# Antibody Fv substitutions against a PaaI family thioesterase

The target was a PaaI family thioesterase from the Bacteroidota/Chlorobiota group.

Target sequence: MHNSIKILEQESEELSATLSRDVQYPPNCFQAMNGTFLQYESRSSLTASFPVSRETLNPMQKMQGGFIAAAFDNTFGPLSYLAARGLCVTLDLHTQFVRAIDVGDELTIVAKVASRGPNTMYLTGEARNKKGKLIAACSANILVVKP

Starting Fv, numbered sequentially along each chain: VH: QVQLVQSGAEVKKPGSSVKVSCKASGGNSNNYRDGWVRQAPGQGLEWVGSVREFYGTVNYARKFQGRVTITADKSSNIAYMELTSLRFEDTAVYYCARSTYRVVKEGGQRYRELDEVWGQGTTVTVSS VL: QSALTQPPSASGSPGQSVTISCTGTYNDIGKNKNVSWYQQHAGKVPKLMIFEVSKRPSGVPDRFSGSKSGNTASLTVSGLQAEDEADYYCSSGGTPSRPGVFGGGTKLTVL

Modelled complex:
């Protein structure tokens, strides 16, 4: 587990060194959600977790769906860049919410490259709480930005 | 500009532990690499360990494996190096250093520069 | 014992050039893009002079240059000046399996 994150770091540093565009990688938005990388299968799967903080709560004091969707995108982004060995943009993000999640819990997202074309990529993911219960599922179409 | 300020000098007995802190100011990103380096009196530089904050990955030099723990508190922007089971030969100045790459544009061309900042050093003396 | 081998001393007269070598393994030097050189004056914190084999941080004079051939990195100080008298350390940057390593250091004397 820790060893797979060292592979993630190495591949991310290699990518960063080859980017010719003035972009910030890794992105600020991952930091803003206090994300933590947990597991990586090279260019195929990425697992990250995000704490549920009070700043993300809706009026019913559950994590707002928009923030759950952002956590998916914060996991899909890095995975897509690594899989494509380049920059990507999200074309769509389809999230189905299954279960609410409370403050103090941890949202764990497993993202996978489900299919890949020449200029596009299809990602899927599942979000689970600390007890392993399904919180949400998500899919996204990704456009590969050629250098 | 990032500035690193370390905790003050420590005098410790053999077998005890020391925890040196390194507080960064002026940064607002976890996209950096911290290193811990020591220098015994009259000796050369020696890496103790490193951390890539964004990934949470830590590497320790073999001679310190099992005795050193490097941690960071993202909310306070403070990194820590703890060395246990202290020996007389652990007497040294301990430095933290932080490296951040940035892209600089000049005349339509891009360059990668490395901003590297060192703390002032923390003297740890192991004496009975 | 250091994983990177440097000569313990080097010397030159003002205006001359001096080259300091740093020899390691293929993994530490030959294929590693993160080879650095540090200058340390007595009683001072180290200062980064060269990173990524041959690049200079802002504020480092262009008379400091770095290169690499095979498993040996080199620091060349041209136009030697009195203030260049210091200890110089090469360093190989960390990998996923280890932190960085330093050379044993070279004391540069300006005659």
């Amino acid at each position: 587990m820790h060893n797979s994150i060292k592979i993630l770091e190495q591949e991310s540093e290699e990518l960063s060194a080859t980017l010719s565009r003035d972009v910030q990688y890794p992105p600020n938005c991952f930091q803003a959600m206090n994300g933590t990388f947990l597991q990586y299968e090279s260019r195929s799967s990425l697992t990250a977790s995000f704490p549920v903080s009070r700043e993300t709560l809706n009026p019913m004091q559950k994590m707002q769906g928009g923030f759950i969707a952002a956590a998916f995108d914060n996991t899909f982004g890095p995975l897509s860049y690594l899989a494509a060995r380049g920059l990507c943009v999200t074309l769509d993000l389809h999230t189905q919410f299954v279960r609410a999640i409370d403050v103090g819990d941890e949202l764990t997202i497993v993202a996978k490259v489900a299919s890949r074309g020449p200029n596009t990529m299809y990602l899927t993911g599942e979000a689970r709480n600390k007890k392993g219960k399904l919180i949400a599922a998500c899919s996204a179409n990704i456009l590969v930005v050629k250098p | 500009q990032v500035q690193l300020v370390q905790s003050g000098a420590e005098v410790k007995k053999p077998g005890s532990s020391v925890k040196v802190s390194c507080k960064a100011s002026g940064g607002n990103s976890n996209n950096y690499r911290d290193g811990w380096v020591r220098q015994a009196p009259g000796q050369g530089l020696e890496w103790v360990g490193s951390v890539r904050e964004f990934y949470g990955t830590v590497n320790y030099a073999r001679k310190f494996q099992g005795r050193v723990t490097i941690t960071a508190d993202k909310s306070s922007n403070i990194a820590y190096m703890e060395l246990t089971s202290l020996r007389f030969e652990d007497t040294a100045v301990y430095y933290c250093a932080r490296s951040t790459y940035r892209v600089v544009k000049e005349g339509g061309q891009r360059y990668r520069e490395l901003d590297e900042v060192w703390g002032q050093g923390t003297t740890v003396t192991v004496s009975s | 014992q250091s994983a990177l081998t440097q000569p313990p001393s080097a010397s030159g007269s003002p205006g001359q050039s001096v080259t300091i070598s740093c020899t390691g393994t293929y993994n530490d030097i030959g294929k590693n893009k993160n080879v650095s050189w540090y200058q340390q004056h007595a009683g001072k914190v180290p200062k980064l002079m060269i990173f990524e084999v041959s690049k200079r941080p802002s504020g480092v004079p262009d008379r400091f240059s770095g290169s690499k051939s095979g498993n040996t990195a080199s620091l060349t100080v041209s136009g030697l000046q009195a203030e260049d008298e210091a200890d110089y350390y090469c360093s190989s940057g960390g990998t996923p399996s280890r932190p960085g390593v330093f050379g044993g250091g070279t004391k540069l004397t300006v005659l």

All structures and binding effects were computed, not measured.

## Heavy-chain T57->Q and V103->R

Relative to the reference (the best design so far, initially the starting Fv), T57->Q with V103->R gave a much poorer predicted binder. In CDR-H2, T57 had packed against target helix residues I5 and K6 and hydrogen-bonded to E9, whereas V103 in CDR-H3 had no stable contact. The mutant could not be placed reliably, possibly because the longer glutamine did not fit threonine's site.

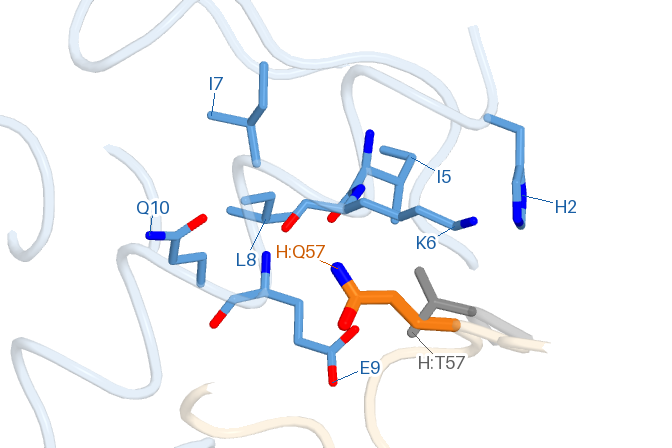
Heavy-chain T57->Q overlaid on the earlier pose near target I5, K6 and E9, with the old side chain gray, the new orange and the target blue. These views use one predicted model apiece and draw its polar contacts as dashes; the description keeps to bonds found in a majority of the models.

## Heavy-chain Y55->Q and R112->F

With Y55->Q and R112->F, the Fv was expected to bind far worse. Y55 had lain against target L8, E9, S12 and F37 and hydrogen-bonded to S12, while R112 had touched A17. No dependable pose emerged. Glutamine can hydrogen-bond, but probably could not replace the ring's broad nonpolar surface.

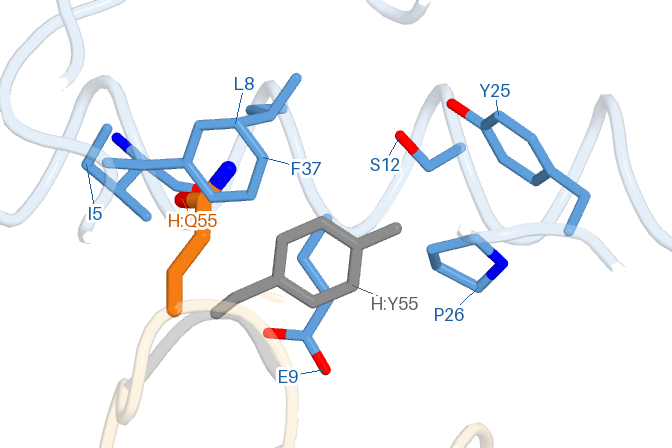
Heavy-chain Y55->Q overlaid on the earlier pose near target L8, S12 and F37.

## Heavy-chain N28->L and R110->L

In the predictions, N28->L with R110->L appeared to compromise binding severely. N28 had no steady contact, but R110 in CDR-H3 had rested on target loop residues S20 and D22. The mutant's pose was uncertain, and leucine may have been too short and nonpolar for that polar loop.

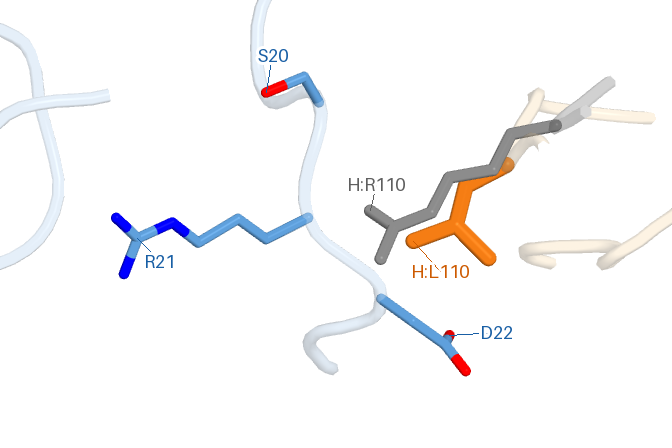
Heavy-chain R110->L overlaid on the earlier pose near target S20, R21 and D22.

## Heavy-chain Y55->K and V58->H

By the model's reckoning, the Y55->K, V58->H mutant was a far weaker binder than the reference. V58 had hydrogen-bonded to target K6 through its backbone, which histidine could in principle also do. No reliable complex formed, plausibly because lysine replaced an aromatic ring with a charge beside nonpolar target L8 and F37.

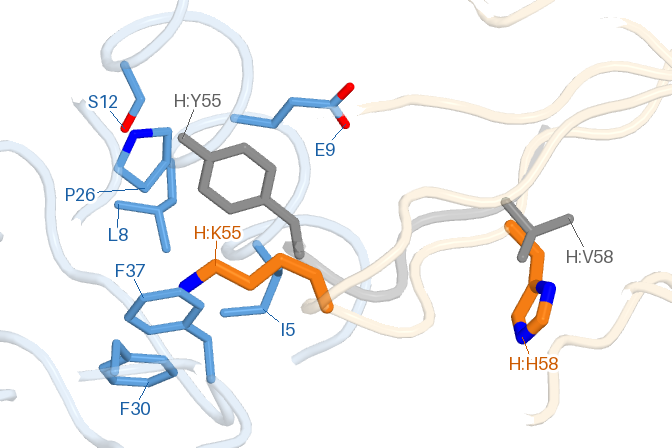
Heavy-chain Y55->K and V58->H overlaid on the earlier pose near target L8, E9 and F37.

## Heavy-chain F54->W and T57->L

F54->W with T57->L made the Fv a poorer predicted binder, with no trustworthy pose. F54 had occupied a hydrophobic patch formed by target P26, F30 and F37. Tryptophan may have been too large there, and leucine could not supply T57's side-chain hydrogen bond to target E9.

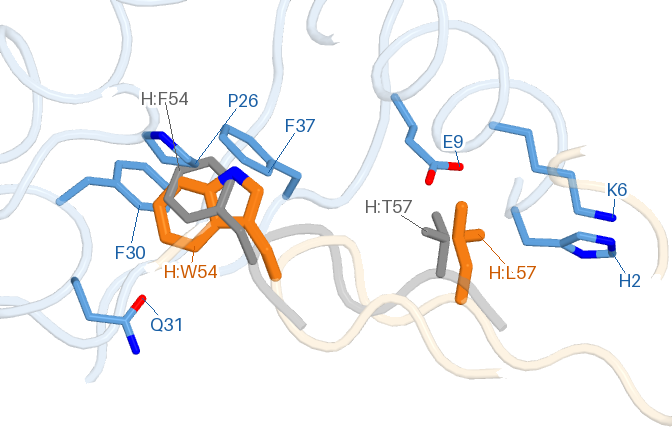
Heavy-chain F54->W and T57->L near target E9, P26, F30 and F37.

## Heavy-chain R33->L and T57->N

Once R33->L and T57->N were made, predicted binding was much worse and the pose was unresolved. Leucine could not maintain the salt bridge from CDR-H1 R33 to target E13. Asparagine kept position 57 polar but lacked threonine's compact, branched shape, so either substitution could have been responsible.

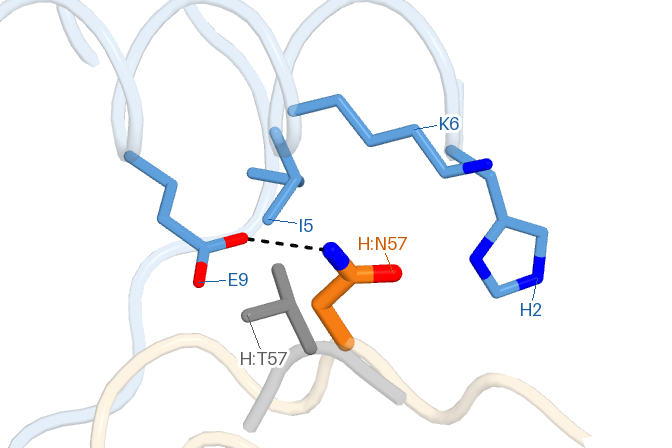
Heavy-chain T57->N near target I5, K6 and E9.

## Heavy-chain R102->M and V103->F, light-chain S97->I

Heavy-chain R102->M and V103->F with light-chain S97->I appeared to boost predicted binding. None of the original residues had a steady target contact. F103 now packed against target S16 and A17, suggesting that the larger ring reached helix surface that valine could not. I97 grazed target Q10, and M102 stayed out of contact.

Elsewhere, heavy-chain N30 gained packing with target P26 and a hydrogen bond to the P27 backbone, and light-chain P96 reached target E9. Individual contributions could not be separated, and all three substitutions entered the reference.

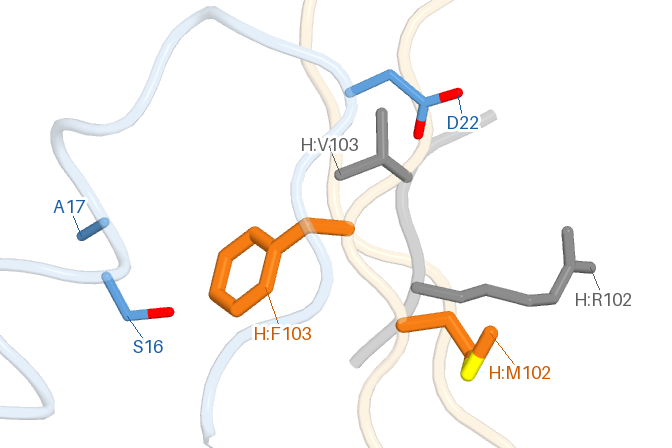
Heavy-chain V103->F and R102->M near target S16, A17 and D22.

## Heavy-chain N30->I and Y55->R

The N30->I, Y55->R mutant was modelled as a far weaker binder and could not be positioned with confidence. N30 had hydrogen-bonded to the backbone of target P26 and P27, which an isoleucine side chain cannot do. Arginine probably also suited the nonpolar surface beside position 55 poorly.

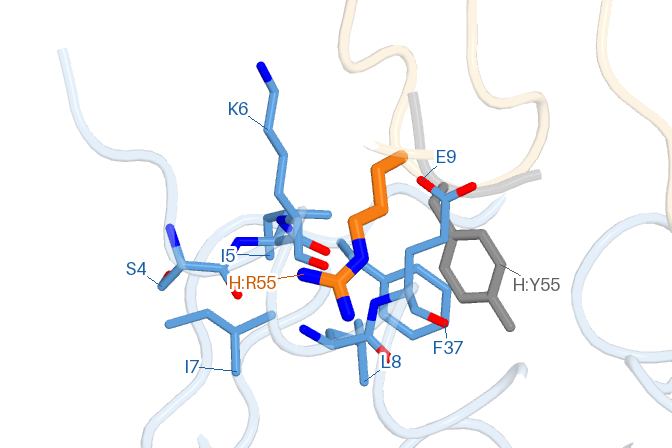
Heavy-chain Y55->R overlaid on the earlier pose near target L8, E9 and F37.

## Heavy-chain S29->R and R110->K, light-chain I97->T

Heavy-chain S29->R and R110->K with light-chain I97->T gave a much poorer predicted binder, without a settled pose. S29 had no stable contact and I97 only a marginal one. In this reference, R110 hydrogen-bonded to the backbone of target S16, A17 and L19. Lysine kept the charge but may have been unable to bridge several backbone groups as arginine's guanidinium can.

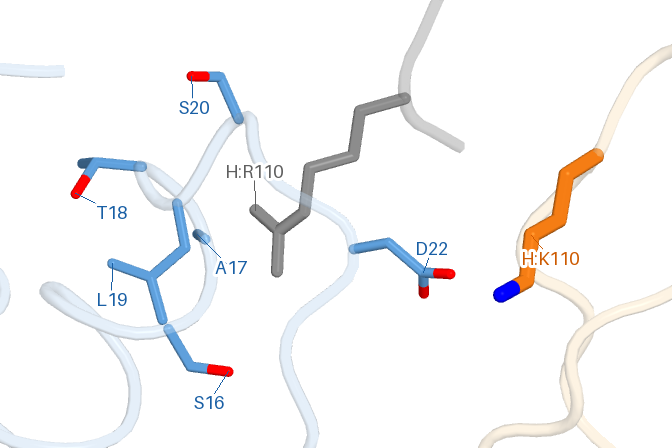
Heavy-chain R110->K overlaid on the earlier pose near target S16, A17 and L19.

## Heavy-chain V58->T and Y101->M

With V58->T and Y101->M, the Fv was expected to bind better. Threonine, close to valine in shape, retained the backbone hydrogen bond to target K6. Neither Y101 nor M101 contacted the target steadily, although heavy-chain R110 gained a hydrogen bond to the target R21 backbone. Any benefit may therefore have been indirect, through loop positioning. Both substitutions were carried forward.

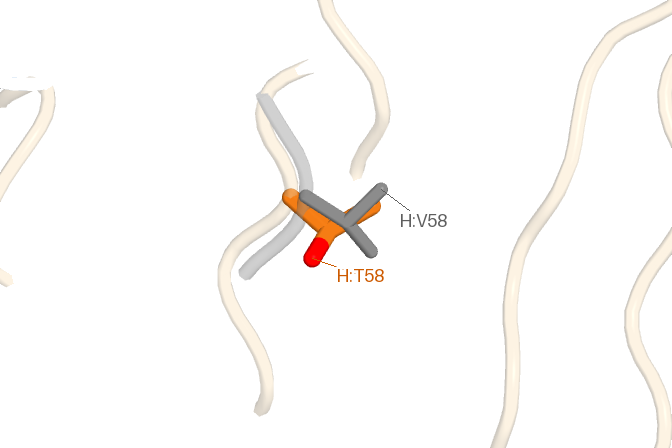
Heavy-chain V58->T, with no target residue close enough to be drawn.

## Heavy-chain R52->S and Q109->K

R52->S with Q109->K appeared to compromise binding in the model. R52 had packed against target E9, which the short serine only brushed, and position 109 remained out of contact. The pose shifted: heavy-chain F54 reached target Q31 and F103 reached D22 and V23, but N30 lost its hold on P26 and P27. Removing a positive charge beside the acidic helix face may have loosened the fit.

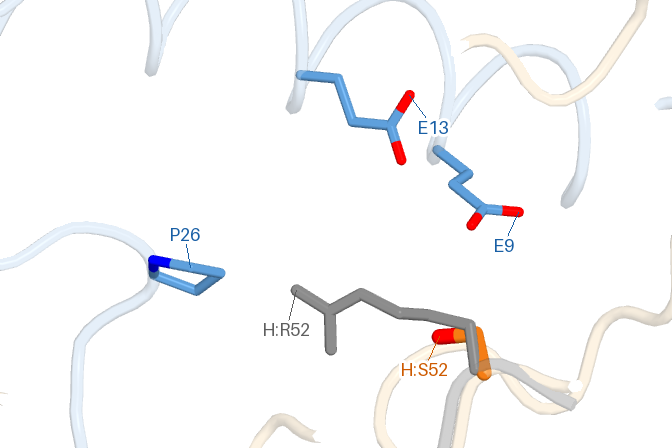
Heavy-chain R52->S near target E9, E13 and P26.

## Heavy-chain R52->S, E53->Q and M102->K

The R52->S, E53->Q, M102->K mutant was computed to be a weaker binder than the reference. S52 hydrogen-bonded to target E9, while positions 53 and 102 had no steady contact before or after. Heavy-chain N30 again lost target P26 and P27. Both R52->S mutants shared this loss, suggesting that serine could not replace arginine's reach and charge, even with a hydrogen bond.

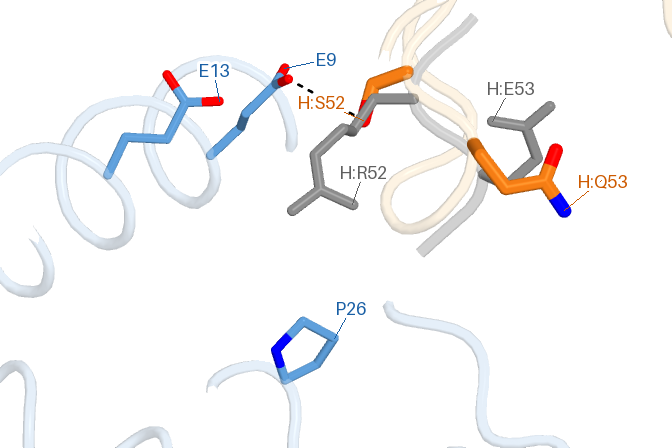
Heavy-chain R52->S and E53->Q near target E9, E13 and P26.

## Heavy-chain N31->W, Y55->H and T57->Y

Together, N31->W, Y55->H and T57->Y made a far poorer predicted binder with no dependable pose. N31 had packed against target P26. Large rings at positions 31 and 57 may have crowded the interface, while histidine probably covered less of target L8 and F37 than tyrosine had.

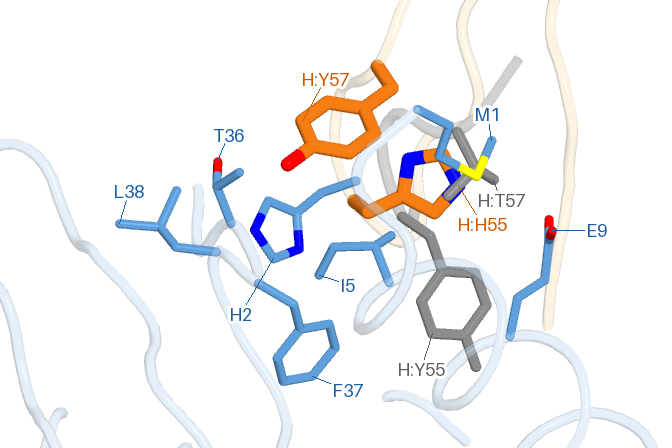
Heavy-chain Y55->H and T57->Y near target I5, E9 and F37.

## Heavy-chain S29->L, light-chain G100->E

When heavy-chain S29->L and light-chain G100->E were made, the Fv was predicted to bind worse. Neither position held a target contact before or after. However, heavy-chain N30 lost its packing and hydrogen bonds at target P26 and P27, while F54 gained Q31. Leucine may have disturbed CDR-H1 and displaced its neighbor.

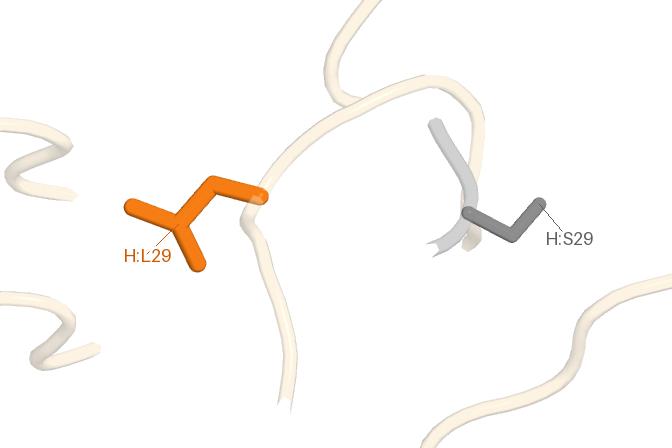
Heavy-chain S29->L, with the earlier binder overlaid on the new pose and no target residue close enough to be drawn.

## Heavy-chain S29->L, light-chain D28->E

Heavy-chain S29->L with light-chain D28->E appeared to weaken predicted binding greatly. Both positions stayed out of contact. Heavy-chain T57 gained packing with target E9 and F103 with R21, but N30 again lost P26 and P27, consistent with a shared effect of S29->L. The contacts did not explain why this decline was larger.

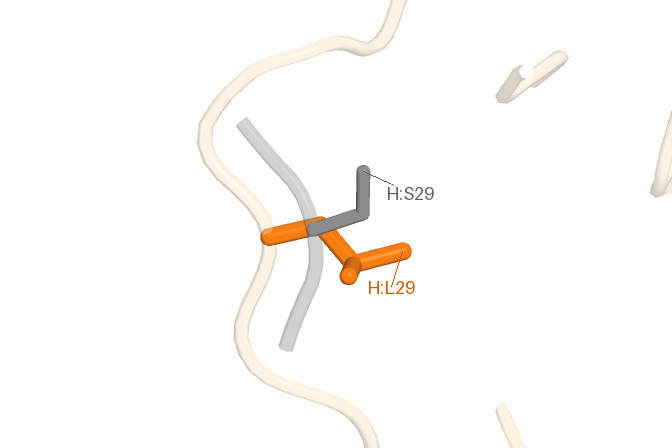
Heavy-chain S29->L, with no target residue close enough to be drawn.

## Heavy-chain N31->M and T57->F, light-chain P96->Y

The model rated the mutant with heavy-chain N31->M and T57->F and light-chain P96->Y a far weaker binder, and could not place it reliably. P96 in CDR-L3 had fitted against target K6, E9 and Q10. Each substitution enlarged a contacting residue, which suggested crowding, and tyrosine also removed proline's restraint on the loop.

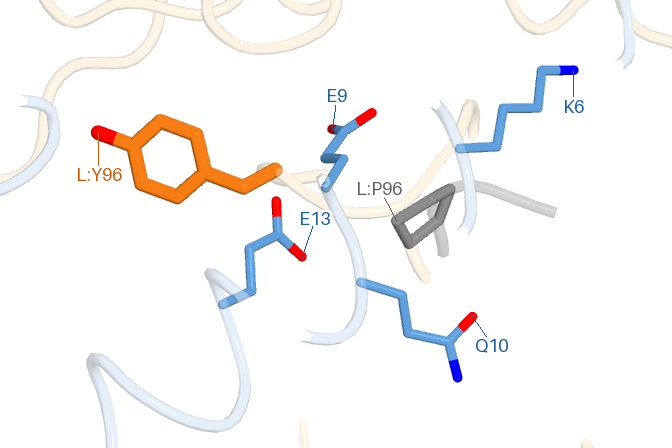
Light-chain P96->Y overlaid on the earlier pose near target K6, E9 and Q10.

## Heavy-chain F54->M, T57->Q and F103->N

F54->M, T57->Q and F103->N produced a much poorer predicted binder with an uncertain pose. F54 had packed against target P26, P27, F30 and F37, whereas F103 by then only grazed S16, D22 and V23. Flexible methionine may have filled the hydrophobic patch less well, and glutamine may again have fitted position 57 poorly.

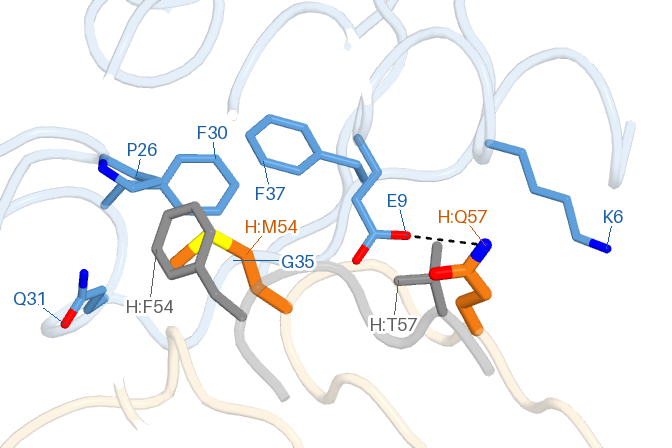
Heavy-chain F54->M and T57->Q near target E9, P26, F30 and F37.

## Final design and target preferences

The best design carried heavy-chain V58->T, Y101->M, R102->M and V103->F, and light-chain S97->I. It was predicted to bind far better than the starting Fv, with a moderately confident interface.

Final sequence: VH: QVQLVQSGAEVKKPGSSVKVSCKASGGNSNNYRDGWVRQAPGQGLEWVGSVREFYGTTNYARKFQGRVTITADKSSNIAYMELTSLRFEDTAVYYCARSTMMFVKEGGQRYRELDEVWGQGTTVTVSS VL: QSALTQPPSASGSPGQSVTISCTGTYNDIGKNKNVSWYQQHAGKVPKLMIFEVSKRPSGVPDRFSGSKSGNTASLTVSGLQAEDEADYYCSSGGTPIRPGVFGGGTKLTVL

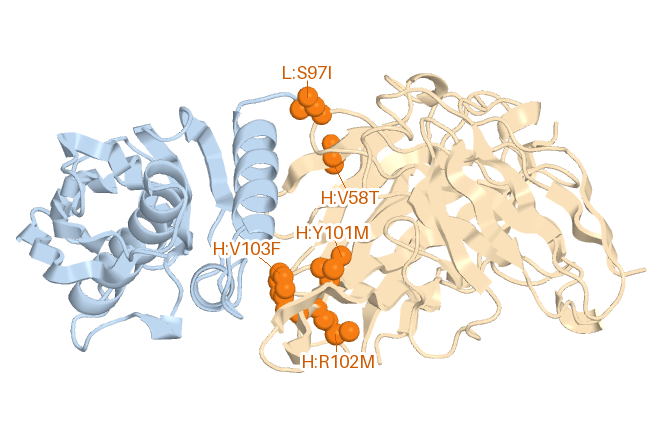
The final complex, with the target pale blue, the binder pale orange and side chains differing from the start as orange spheres.

The predictions favored an intact heavy-chain CDR-H2 core: phenylalanine at 54 against target P26, P27, F30 and F37, tyrosine at 55 for both packing and the S12 hydrogen bond, and a compact threonine at 57 beside I5, K6 and E9. Heavy-chain T58 and N59 hydrogen-bonded to target K6, and light-chain P96 packed against the same helix.

Around this core, they favored heavy-chain arginines at 33 and 52 facing acidic target E9 and E13, with heavy-chain N30 and R110 hydrogen-bonding to the backbone of the S20–P27 loop. Gains came from mostly hydrophobic substitutions at the interface edge and a shape-preserving one at heavy-chain 58. The predictions disfavored replacing the core aromatics, enlarging heavy-chain 29, 31 or 57 or light-chain 96, and removing those arginines. Because every mutant combined substitutions, these position-level preferences remained inferences.